Mutational analysis of a minibinder against an SGNH hydrolase-type esterase domain-containing protein

The target is an SGNH hydrolase-type esterase domain-containing protein.

Target sequence: MKKIVLLGDSLTAGWGLATNQNWSDKLIAAHPDIEFINCGVPGDTTTGMLSRFKQQVLDQAPDAVVLFGGLNDLNWGTDISVVASNLNAMIAQSQHHGIQPILIVTSAIDPVGSLPMFGNRKDTVEAIRSAIKQLSQKHVEKLKAMYSSGENGLEIVDIYQTFEQYACERGYASLYQADGIHLSPLGAQLIYNALDEINW

Starting binder sequence: MLSEEEREEESRARNLRFMRLFMRFMRLVNELKQGNPRVSPEETEEVFEEIEEVLEEAGNEEGLAIFLKYRREFLELVERRR

Structure prediction before any mutation:
């Protein structure tokens, strides 16, 4: 039986969503022949993900790992280079152990809806959104260039682009819960739709 | 009178305190949803009360409204688990 670990934060755990609403629940339902292990931890950072990587990923010997993190790092103001370095480490360790890394490029936060979560400071929210954009458009491209070739090549699922394209036409509010950070059922559905395009 | 730099430092400190409480609240609610018997609804309510205090002290009415909604959802979860 194929085994896949989902390593991430609240967006992987499905925080605030009902049973069967998160993208992870939809993957499980769509692929009964695959064992998915959900290792989402609400509020976690890429540093936290890396710290549990051996126990929750390497020791499980999965066929693939889905990496979905970095949002909380950037919400805390962590330097983008630290986030990119942590993702690099997890991708490299995956390939070294014969595990295919699948990177979900994190979505932005709602530029208006998230304000109450950041003290109603527009400068803070815009700094976070700028950092997320740089991670997705600059640093992920470097990872792709380094790791996409060969056996167990890195697979990219670009949720940043998906959410920005949707929001350009329809606005941000429907993608998030009231906090402008966590996924609505629609946001989770869009993530699942993008993941469904991968050959599982 | 606080300088602009001192006001910014206090604002960041309040935001960091709030973010830590929110993270703890999220993790507690998540554990309760998964049926972890070692996490009590009472502990989770105590964390919410700290969040309420921080948001009230900051005058953050919109944040408080959001967390009152999360509290109602958490209480519904607890009721279904009885």
């Amino acid at each position: 039986m194929k085994k896949i670990v989902l390593l991430g934060d609240s967006l992987t755990a499905g925080w605030g969503l009902a049973t069967n609403q998160n993208w992870s629940d939809k993957l499980i339902a769509a692929h009964p022949d695959i064992e998915f292990i959900n290792c989402g931890v609400p509020g976690d950072t890429t540093t936290g993900m890396l710290s549990r990587f051996k126990q929750q990923v390497l020791d499980q010997a999965p066929d693939a790992v889905v990496l979905f993190g970095g949002l909380n790092d950037l919400n805390w103001g962590t330097d983008i280079s630290v986030v990119a370095s942590n993702l690099n480490a997890m991708i490299a360790q995956s390939q070294h152990h014969g595990i295919q890394p699948i990177l979900i490029v994190t979505s932005a936060i709602d530029p208006v809806g998230s304000l109450p979560m950041f003290g109603n400071r527009k400068d803070t929210v815009e700094a976070i959104r700028s950092a997320i954009k740089q991670l997705s458009q600059k640093h992920v491209e470097k990872l792709k260039a380094m790791y996409s070739s060969g056996e167990n090549g890195l697979e990219i699922v670009d949720i940043y682009q998906t959410f920005e394209q949707y929001a350009c036409e329809r606005g941000y509010a429907s993608l998030y819960q009231a906090d402008g950070i966590h996924l609505s059922p629609l946001g989770a559905q869009l993530i699942y739709n993008a993941l469904d395009e991968i050959n599982w | 009178m606080l300088s602009e730099e001192e006001r910014e430092e206090e604002s960041r400190a309040r935001n960091l305190r709030f973010m830590r409480l929110f993270m703890r609240f999220m993790r507690l609610v998540n554990e309760l949803k998964q049926g972890n018997p070692r996490v009590s609804p009472e502990e989770t309510e105590e964390v919410f009360e700290e969040i309420e205090e921080v948001l009230e002290e900051a005058g953050n009415e919109e944040g408080l409204a959001i967390f009152l909604k999360y509290r109602r959802e958490f209480l519904e979860l607890v009721e279904r688990r009885r």

All structures and mutational effects described here come from comparing computed models, and none has been measured.

Mutant F22Y+F25S+K33N is predicted to bind far worse than the starting binder, which serves as the parent sequence. All three positions lie in binder helix 1. Phe22 packs against target His182, whereas Tyr22 lies against Met117 and hydrogen-bonds to Asp179. Ser25 loses the contact of Phe25 with target Trp15, and Asn33 lacks the hydrogen bond from Lys33 to the Leu17 backbone. Binder Arg27 also leaves Pro42. The new polar contact probably cannot offset the lost packing.

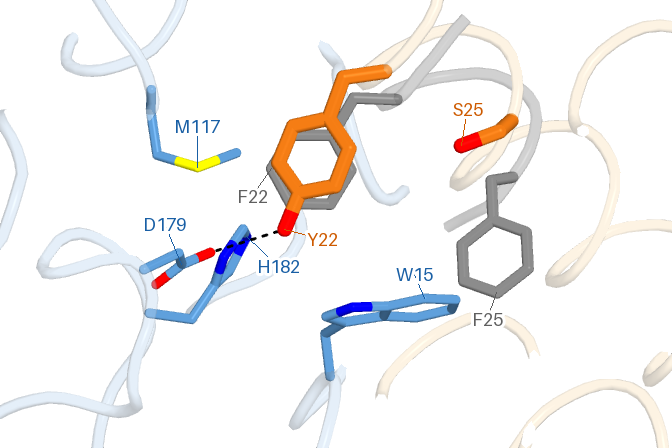
F22Y and F25S near target Trp15, Met117, Asp179 and His182, with old side chains in gray, new ones in orange and target residues in blue. Only one of the repeated predictions is pictured each time, with dashes for its possible hydrogen bonds; the discussion ignores those that don't recur across predictions.

Predicted affinity decreases sharply for M26H+R27V+Y70N. In the parent, Met26 packs against target Trp15 and His182, Arg27 hydrogen-bonds to the Pro42 backbone, and Tyr70 in helix 3 rests on Trp15 while hydrogen-bonding to Gln177 and Asp179. The mutant cannot be placed reliably on the target. Valine cannot donate a side-chain hydrogen bond and asparagine lacks the reach of tyrosine, so several anchors may fail together.

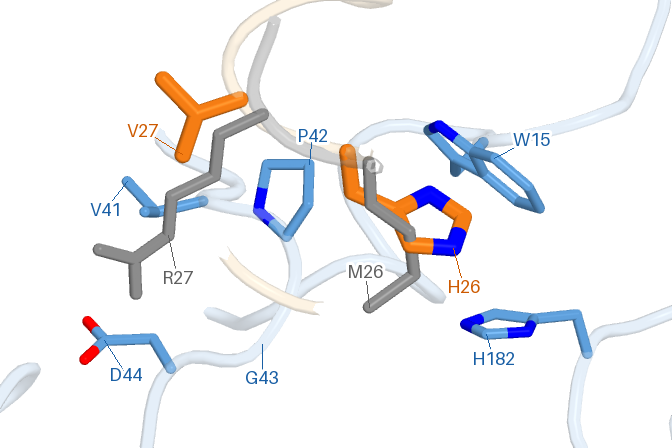
M26H and R27V, laid onto the parent pose, near target Trp15, Pro42 and His182.

F18Y+K33I is predicted to impair binding severely. Tyr18 packs against target Met117 just as Phe18 does, while Ile33 gives up the hydrogen bond to the Leu17 backbone, and binder Asn60 gains one to Asn120. The added hydroxyl may be unwelcome beside a nonpolar methionine, but these modest differences do not explain so large an effect.

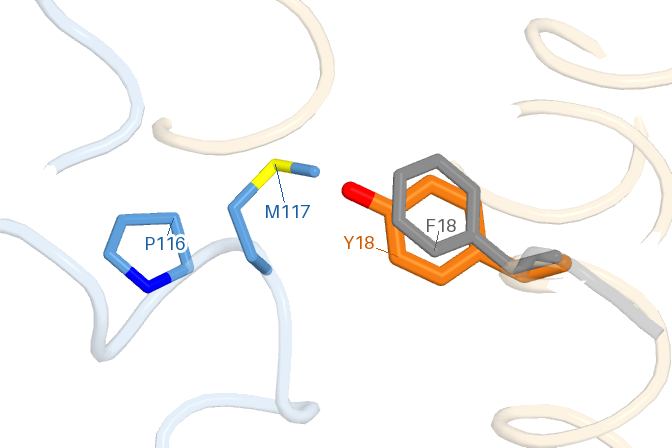
F18Y beside target Pro116 and Met117.

The pair S11T+N60L is predicted to weaken binding greatly, and no dependable complex is obtained. Ser11 in helix 1 only grazes target Arg121, whereas Asn60, in the loop before helix 3, hydrogen-bonds to the Pro116 backbone. A leucine side chain cannot form such a bond, making position 60 the likelier cause, although it is not tested alone.

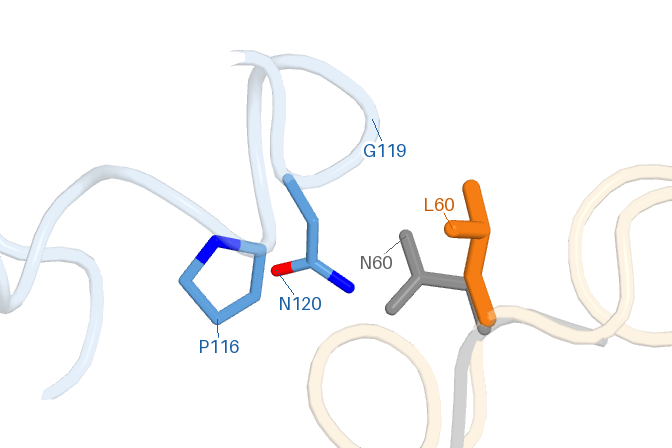
N60L near target Pro116, Gly119 and Asn120.

With F22Y+I66H, the binder is predicted to bind much worse, and its position on the target is uncertain. Ile66 in helix 3 normally fits against target Pro116, Met117, Ala178 and Asp179. A flat, polar imidazole probably suits this largely nonpolar site poorly. Tyr22 also occurs in the first mutant and may share the blame.

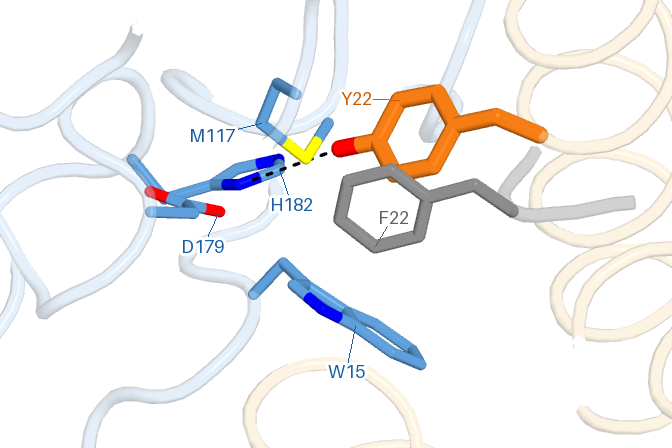
F22Y among target Trp15, Met117, Asp179 and His182.

R20V+M23I causes a large decrease in predicted affinity. In the parent, Arg20 lies against target Trp76 and Met23 against Gly43. The mutant docks differently, with Val20 on Met117 and Asp179, and Ile23 on Met117 and Phe118. Long, flexible side chains may be needed to reach the original partners, and β-branched residues are also less favorable in a helix.

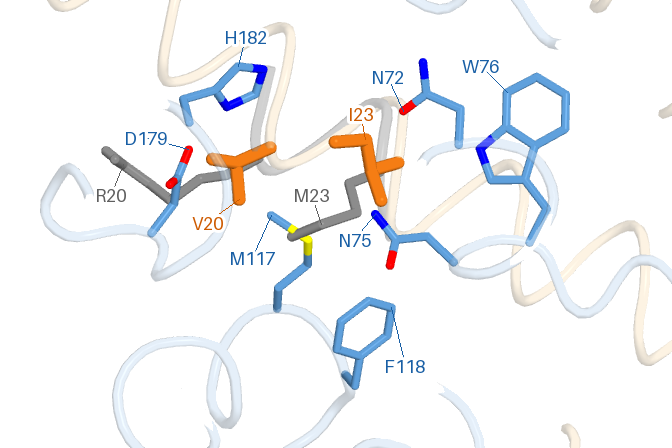
R20V and M23I, with the parent binder laid onto the new pose, near target Trp76, Met117, Phe118 and Asp179.

Mutant L16I+M19S is predicted to bind far worse. Leu16 packs against target Trp76, and Met19, one helical turn away, against Asn75, Trp76 and Phe118. Neither replacement keeps a stable contact. Serine is probably too short to span the gap, and the two changes together take much of the cover off the Trp76 ring.

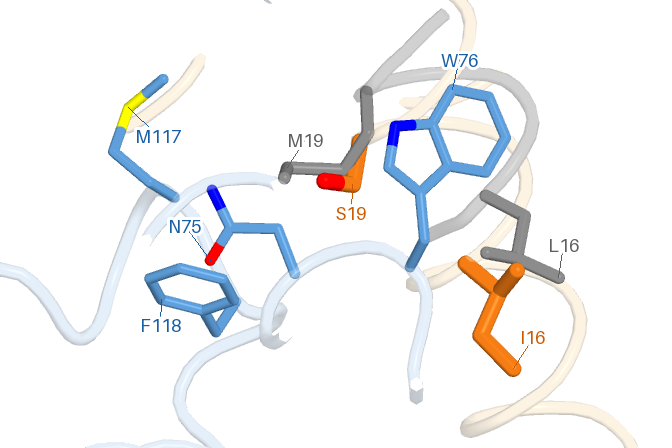
L16I and M19S near target Asn75, Trp76 and Phe118.

M19K+E73Q is predicted to improve binding. Lys19 preserves the packing of Met19 against target Trp76 and, although it gives up Phe118, adds a hydrogen bond to the Asn75 backbone. Lysine plausibly suits this site because its aliphatic stem can lie on the ring while its amine reaches a carbonyl. In helix 3, Gln73 brushes target Gly16, where Glu73 has no lasting contact. Either mutation could contribute, and this mutant becomes the parent sequence.

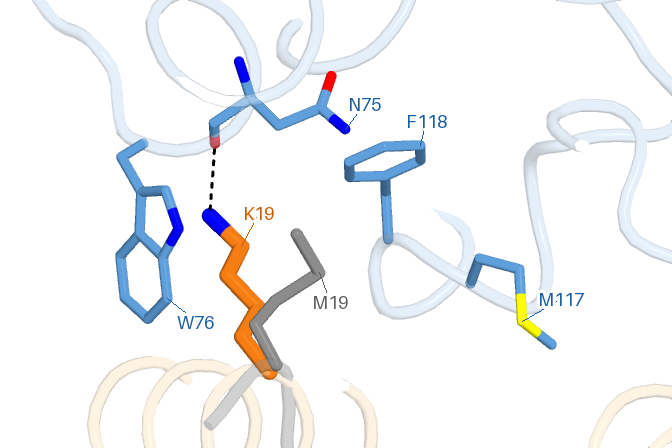
M19K beside target Asn75, Trp76 and Phe118.

N15L+L16P+N30D leaves predicted affinity essentially unchanged, and the parent is retained. Leu15 packs against target Phe118, which Asn15 only skims, and binder Lys19 also reaches that ring. Pro16 loses most of the contact with Trp76, while Asp30 sits against Pro42 as Asn30 does. Binder Arg12 moves against the like-charged target Arg121. Gains and losses may cancel.

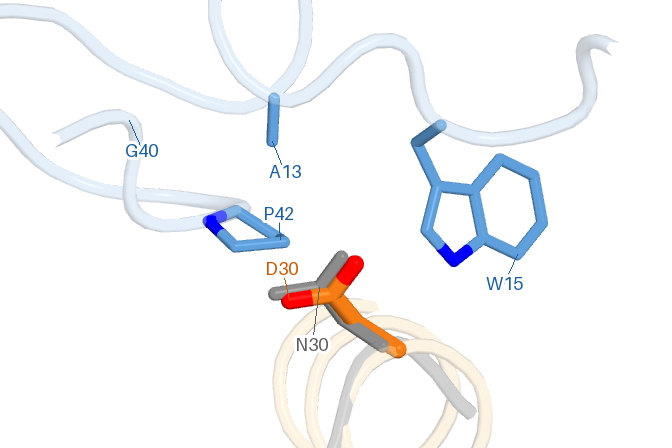
N30D near target Ala13, Trp15, Gly40 and Pro42.

E10L+N30D+E61Y is predicted to weaken binding drastically, and the mutant has no trustworthy placement. Neither Glu10 in helix 1 nor Glu61 in helix 3 contacts the target consistently, and Asp30, at the Pro42 contact, is tolerated in the preceding mutant. The contacts therefore offer no explanation, though swapping two charged residues for hydrophobic ones might disturb the binder itself.

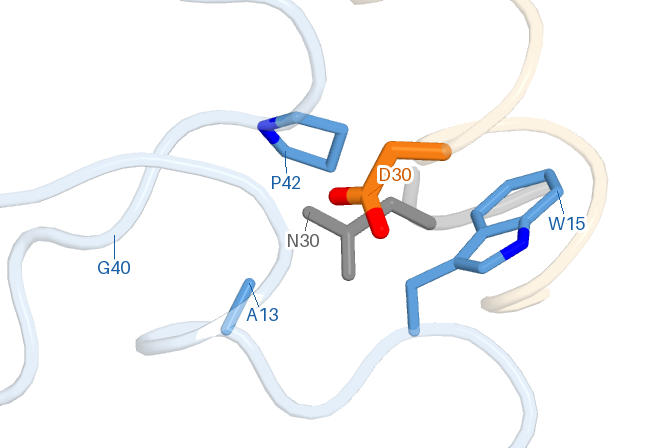
N30D with target Ala13, Trp15, Gly40 and Pro42.

Mutant L16P+L32Y is predicted to bind about as well as the parent and is not adopted. Pro16 loses target Trp76, and position 32 stays clear of the target with either residue. The binder's Glu8 salt bridge to Arg121 and Lys19 hydrogen bond to Asn75 disappear, but its Ala13 now packs against Arg121 and Thr124, and its Arg14 hydrogen-bonds to the Leu74 backbone. This end of helix 1 seems able to trade one set of contacts for another.

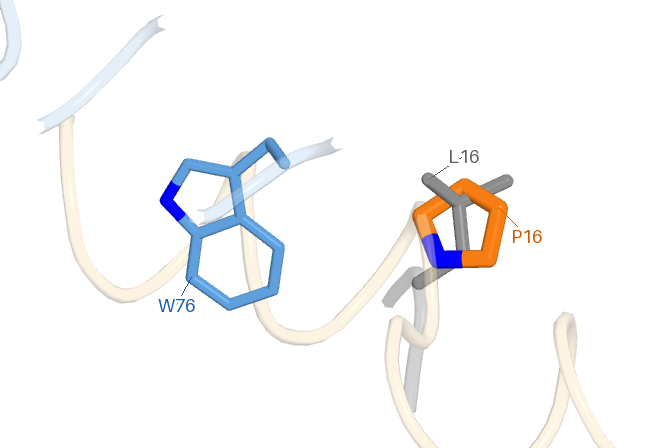
L16P beside target Trp76.

Predicted affinity decreases steeply with E8I+K19V+R27F. Ile8 cannot form the salt bridge to target Arg121, and binder Arg12 approaches that positive charge. Val19 still touches Trp76 but lacks the hydrogen bond to Asn75. Phe27 packs against Val41 in place of the packing and hydrogen bonding of Arg27 at Pro42. Since the preceding mutant tolerates losing the bonds at positions 8 and 19, position 27 is a plausible contributor.

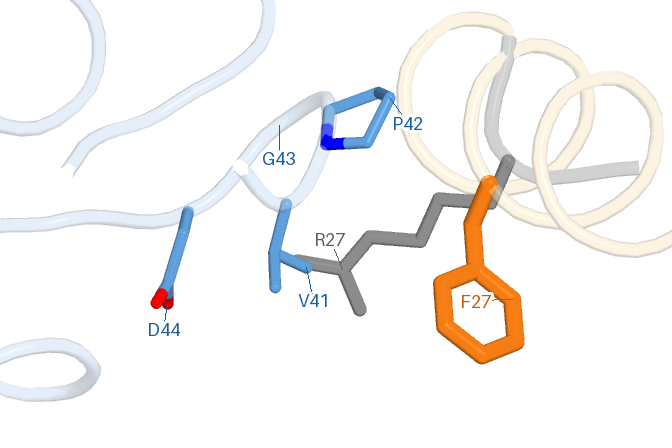
R27F near target Val41, Pro42, Gly43 and Asp44.

F18H+K19G is predicted to impair binding. His18 stays against target Met117 and adds a hydrogen bond to its backbone, but Gly19 loses the bond to Asn75 and scarcely reaches Trp76. Farther along helix 1, Arg27 and Lys33 release target Pro42 and Leu17, while binder Met23 shifts onto Asn72 and Trp76. Glycine may both leave a gap and loosen the helix, consistent with the poor showing of mutants carrying serine or valine here.

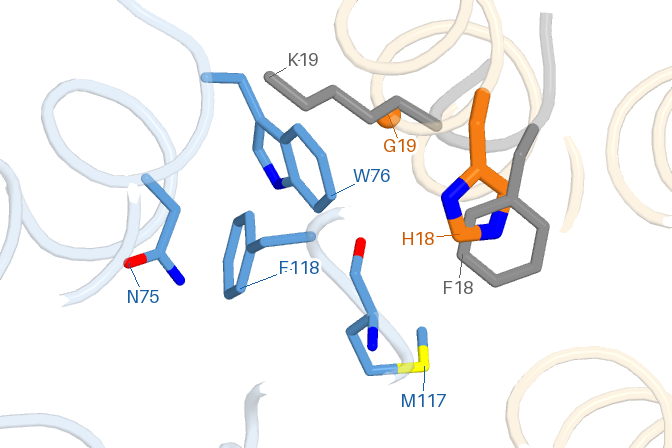
F18H and K19G near target Asn75, Trp76, Met117 and Phe118.

The combination F18L+F22Q+N60F is predicted to bind far worse, with no reliable docking arrangement. In the parent, Phe18 and Phe22 both pack against target Met117, Phe22 also meets His182, and Asn60 hydrogen-bonds to the Pro116 backbone. Removing both rings and the amide probably undermines the hold on the Pro116–Met117 segment from two sides.

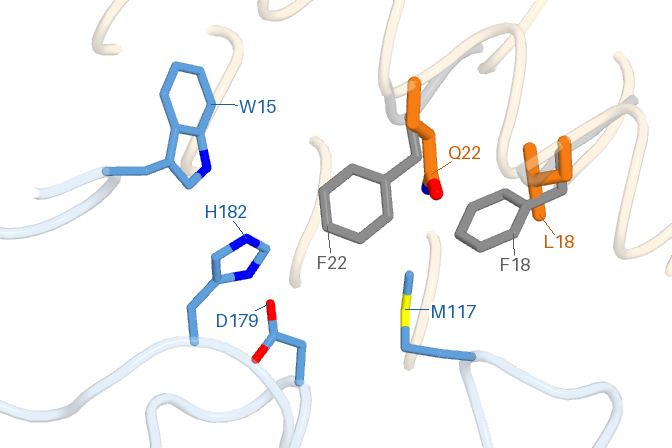
F18L and F22Q near target Trp15, Met117, Asp179 and His182.

Predicted affinity increases with R12D+N15L+F67M. Asp12 forms a salt bridge with target Arg121, whereas Arg12 has no steady partner, and Leu15 packs against Phe118 and Arg121, which Asn15 only skims. Binder Ser11 gains hydrogen bonds to Arg121 and Phe22 reaches Trp15. Against this, Met67 keeps little of the contact of Phe67 with Met117, and the binder's Glu8 salt bridge and Lys33 hydrogen bond are lost. Leu15 brings no net gain in the earlier mutant that retains Arg12, so the charge reversal may be important, although it is not isolated. This mutant becomes the parent sequence.

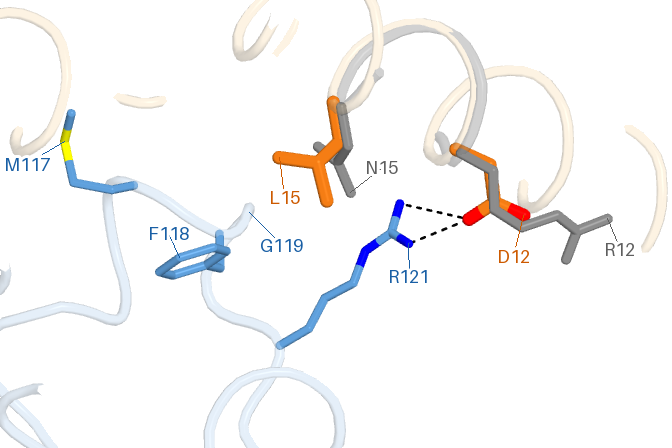
R12D and N15L near target Phe118, Gly119 and Arg121.

L16P+E61P+R82Q is predicted to have little effect on binding and is not carried forward. Pro16 makes only a glancing contact with target Trp76, and binder Ser11 loses a hydrogen bond to Arg121. Positions 61 and 82 have no stable target contact before or after. The repeated tolerance of Pro16 suggests that Leu16 packing is dispensable, and that the loss in L16I+M19S owes more to Ser19.

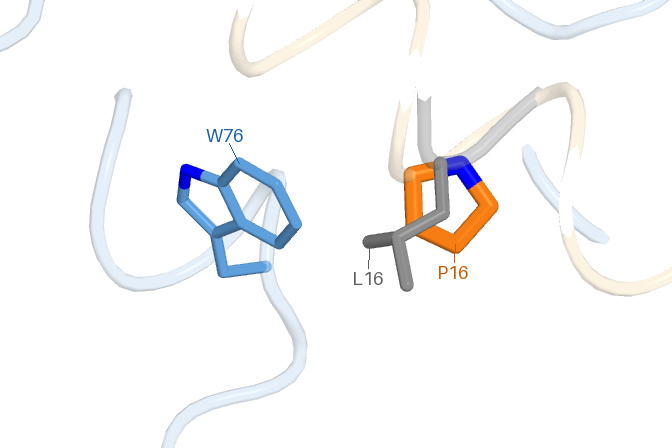
L16P next to target Trp76.

The best design is therefore the starting binder with R12D+N15L+M19K+F67M+E73Q. It is predicted to bind better than the start, and its interface is modelled with confidence.

Final binder sequence: MLSEEEREEESDARLLRFKRLFMRFMRLVNELKQGNPRVSPEETEEVFEEIEEVLEEAGNEEGLAIMLKYRRQFLELVERRR

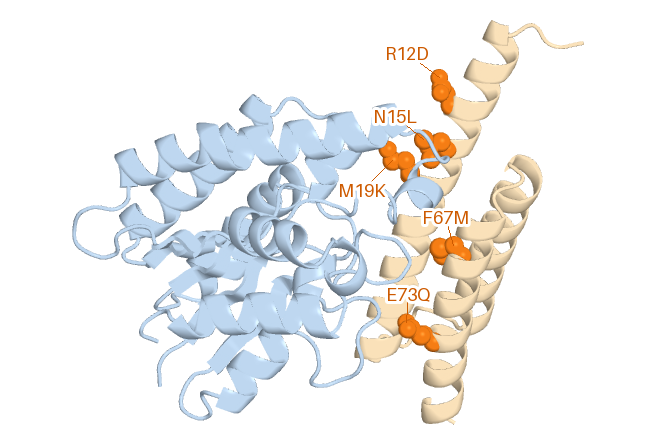
The final complex, with the target in pale blue, the binder in pale orange and side chains that differ from the start as orange spheres.

The predictions favor a binder that covers target Trp15, Met117 and His182 with large hydrophobic side chains: phenylalanine at 18, 22 and 25, methionine at 26 and isoleucine at 66. Tyr70 adds a ring against Trp15 and hydrogen bonds to Gln177 and Asp179. Around this core, the models favor hydrogen bonds to the target backbone, from Lys19 to Asn75, Arg27 to Pro42, Asn60 to Pro116 and Gln73 to Gly16. Long side chains suit positions 19 and 20, against Trp76, and 23, against Gly43. Near target Arg121 and Phe118, the preferred arrangement is a small polar residue at 11, an acid at 12 and leucine at 15.

Positions 16, 30, 32 and 82 appear more permissive. The predictions argue against short side chains at 19, polar substitutions in the hydrophobic core, even tyrosine for phenylalanine, and nonpolar replacements at 27 or 60. Because every mutant combines several mutations, these preferences remain inferences about the individual positions.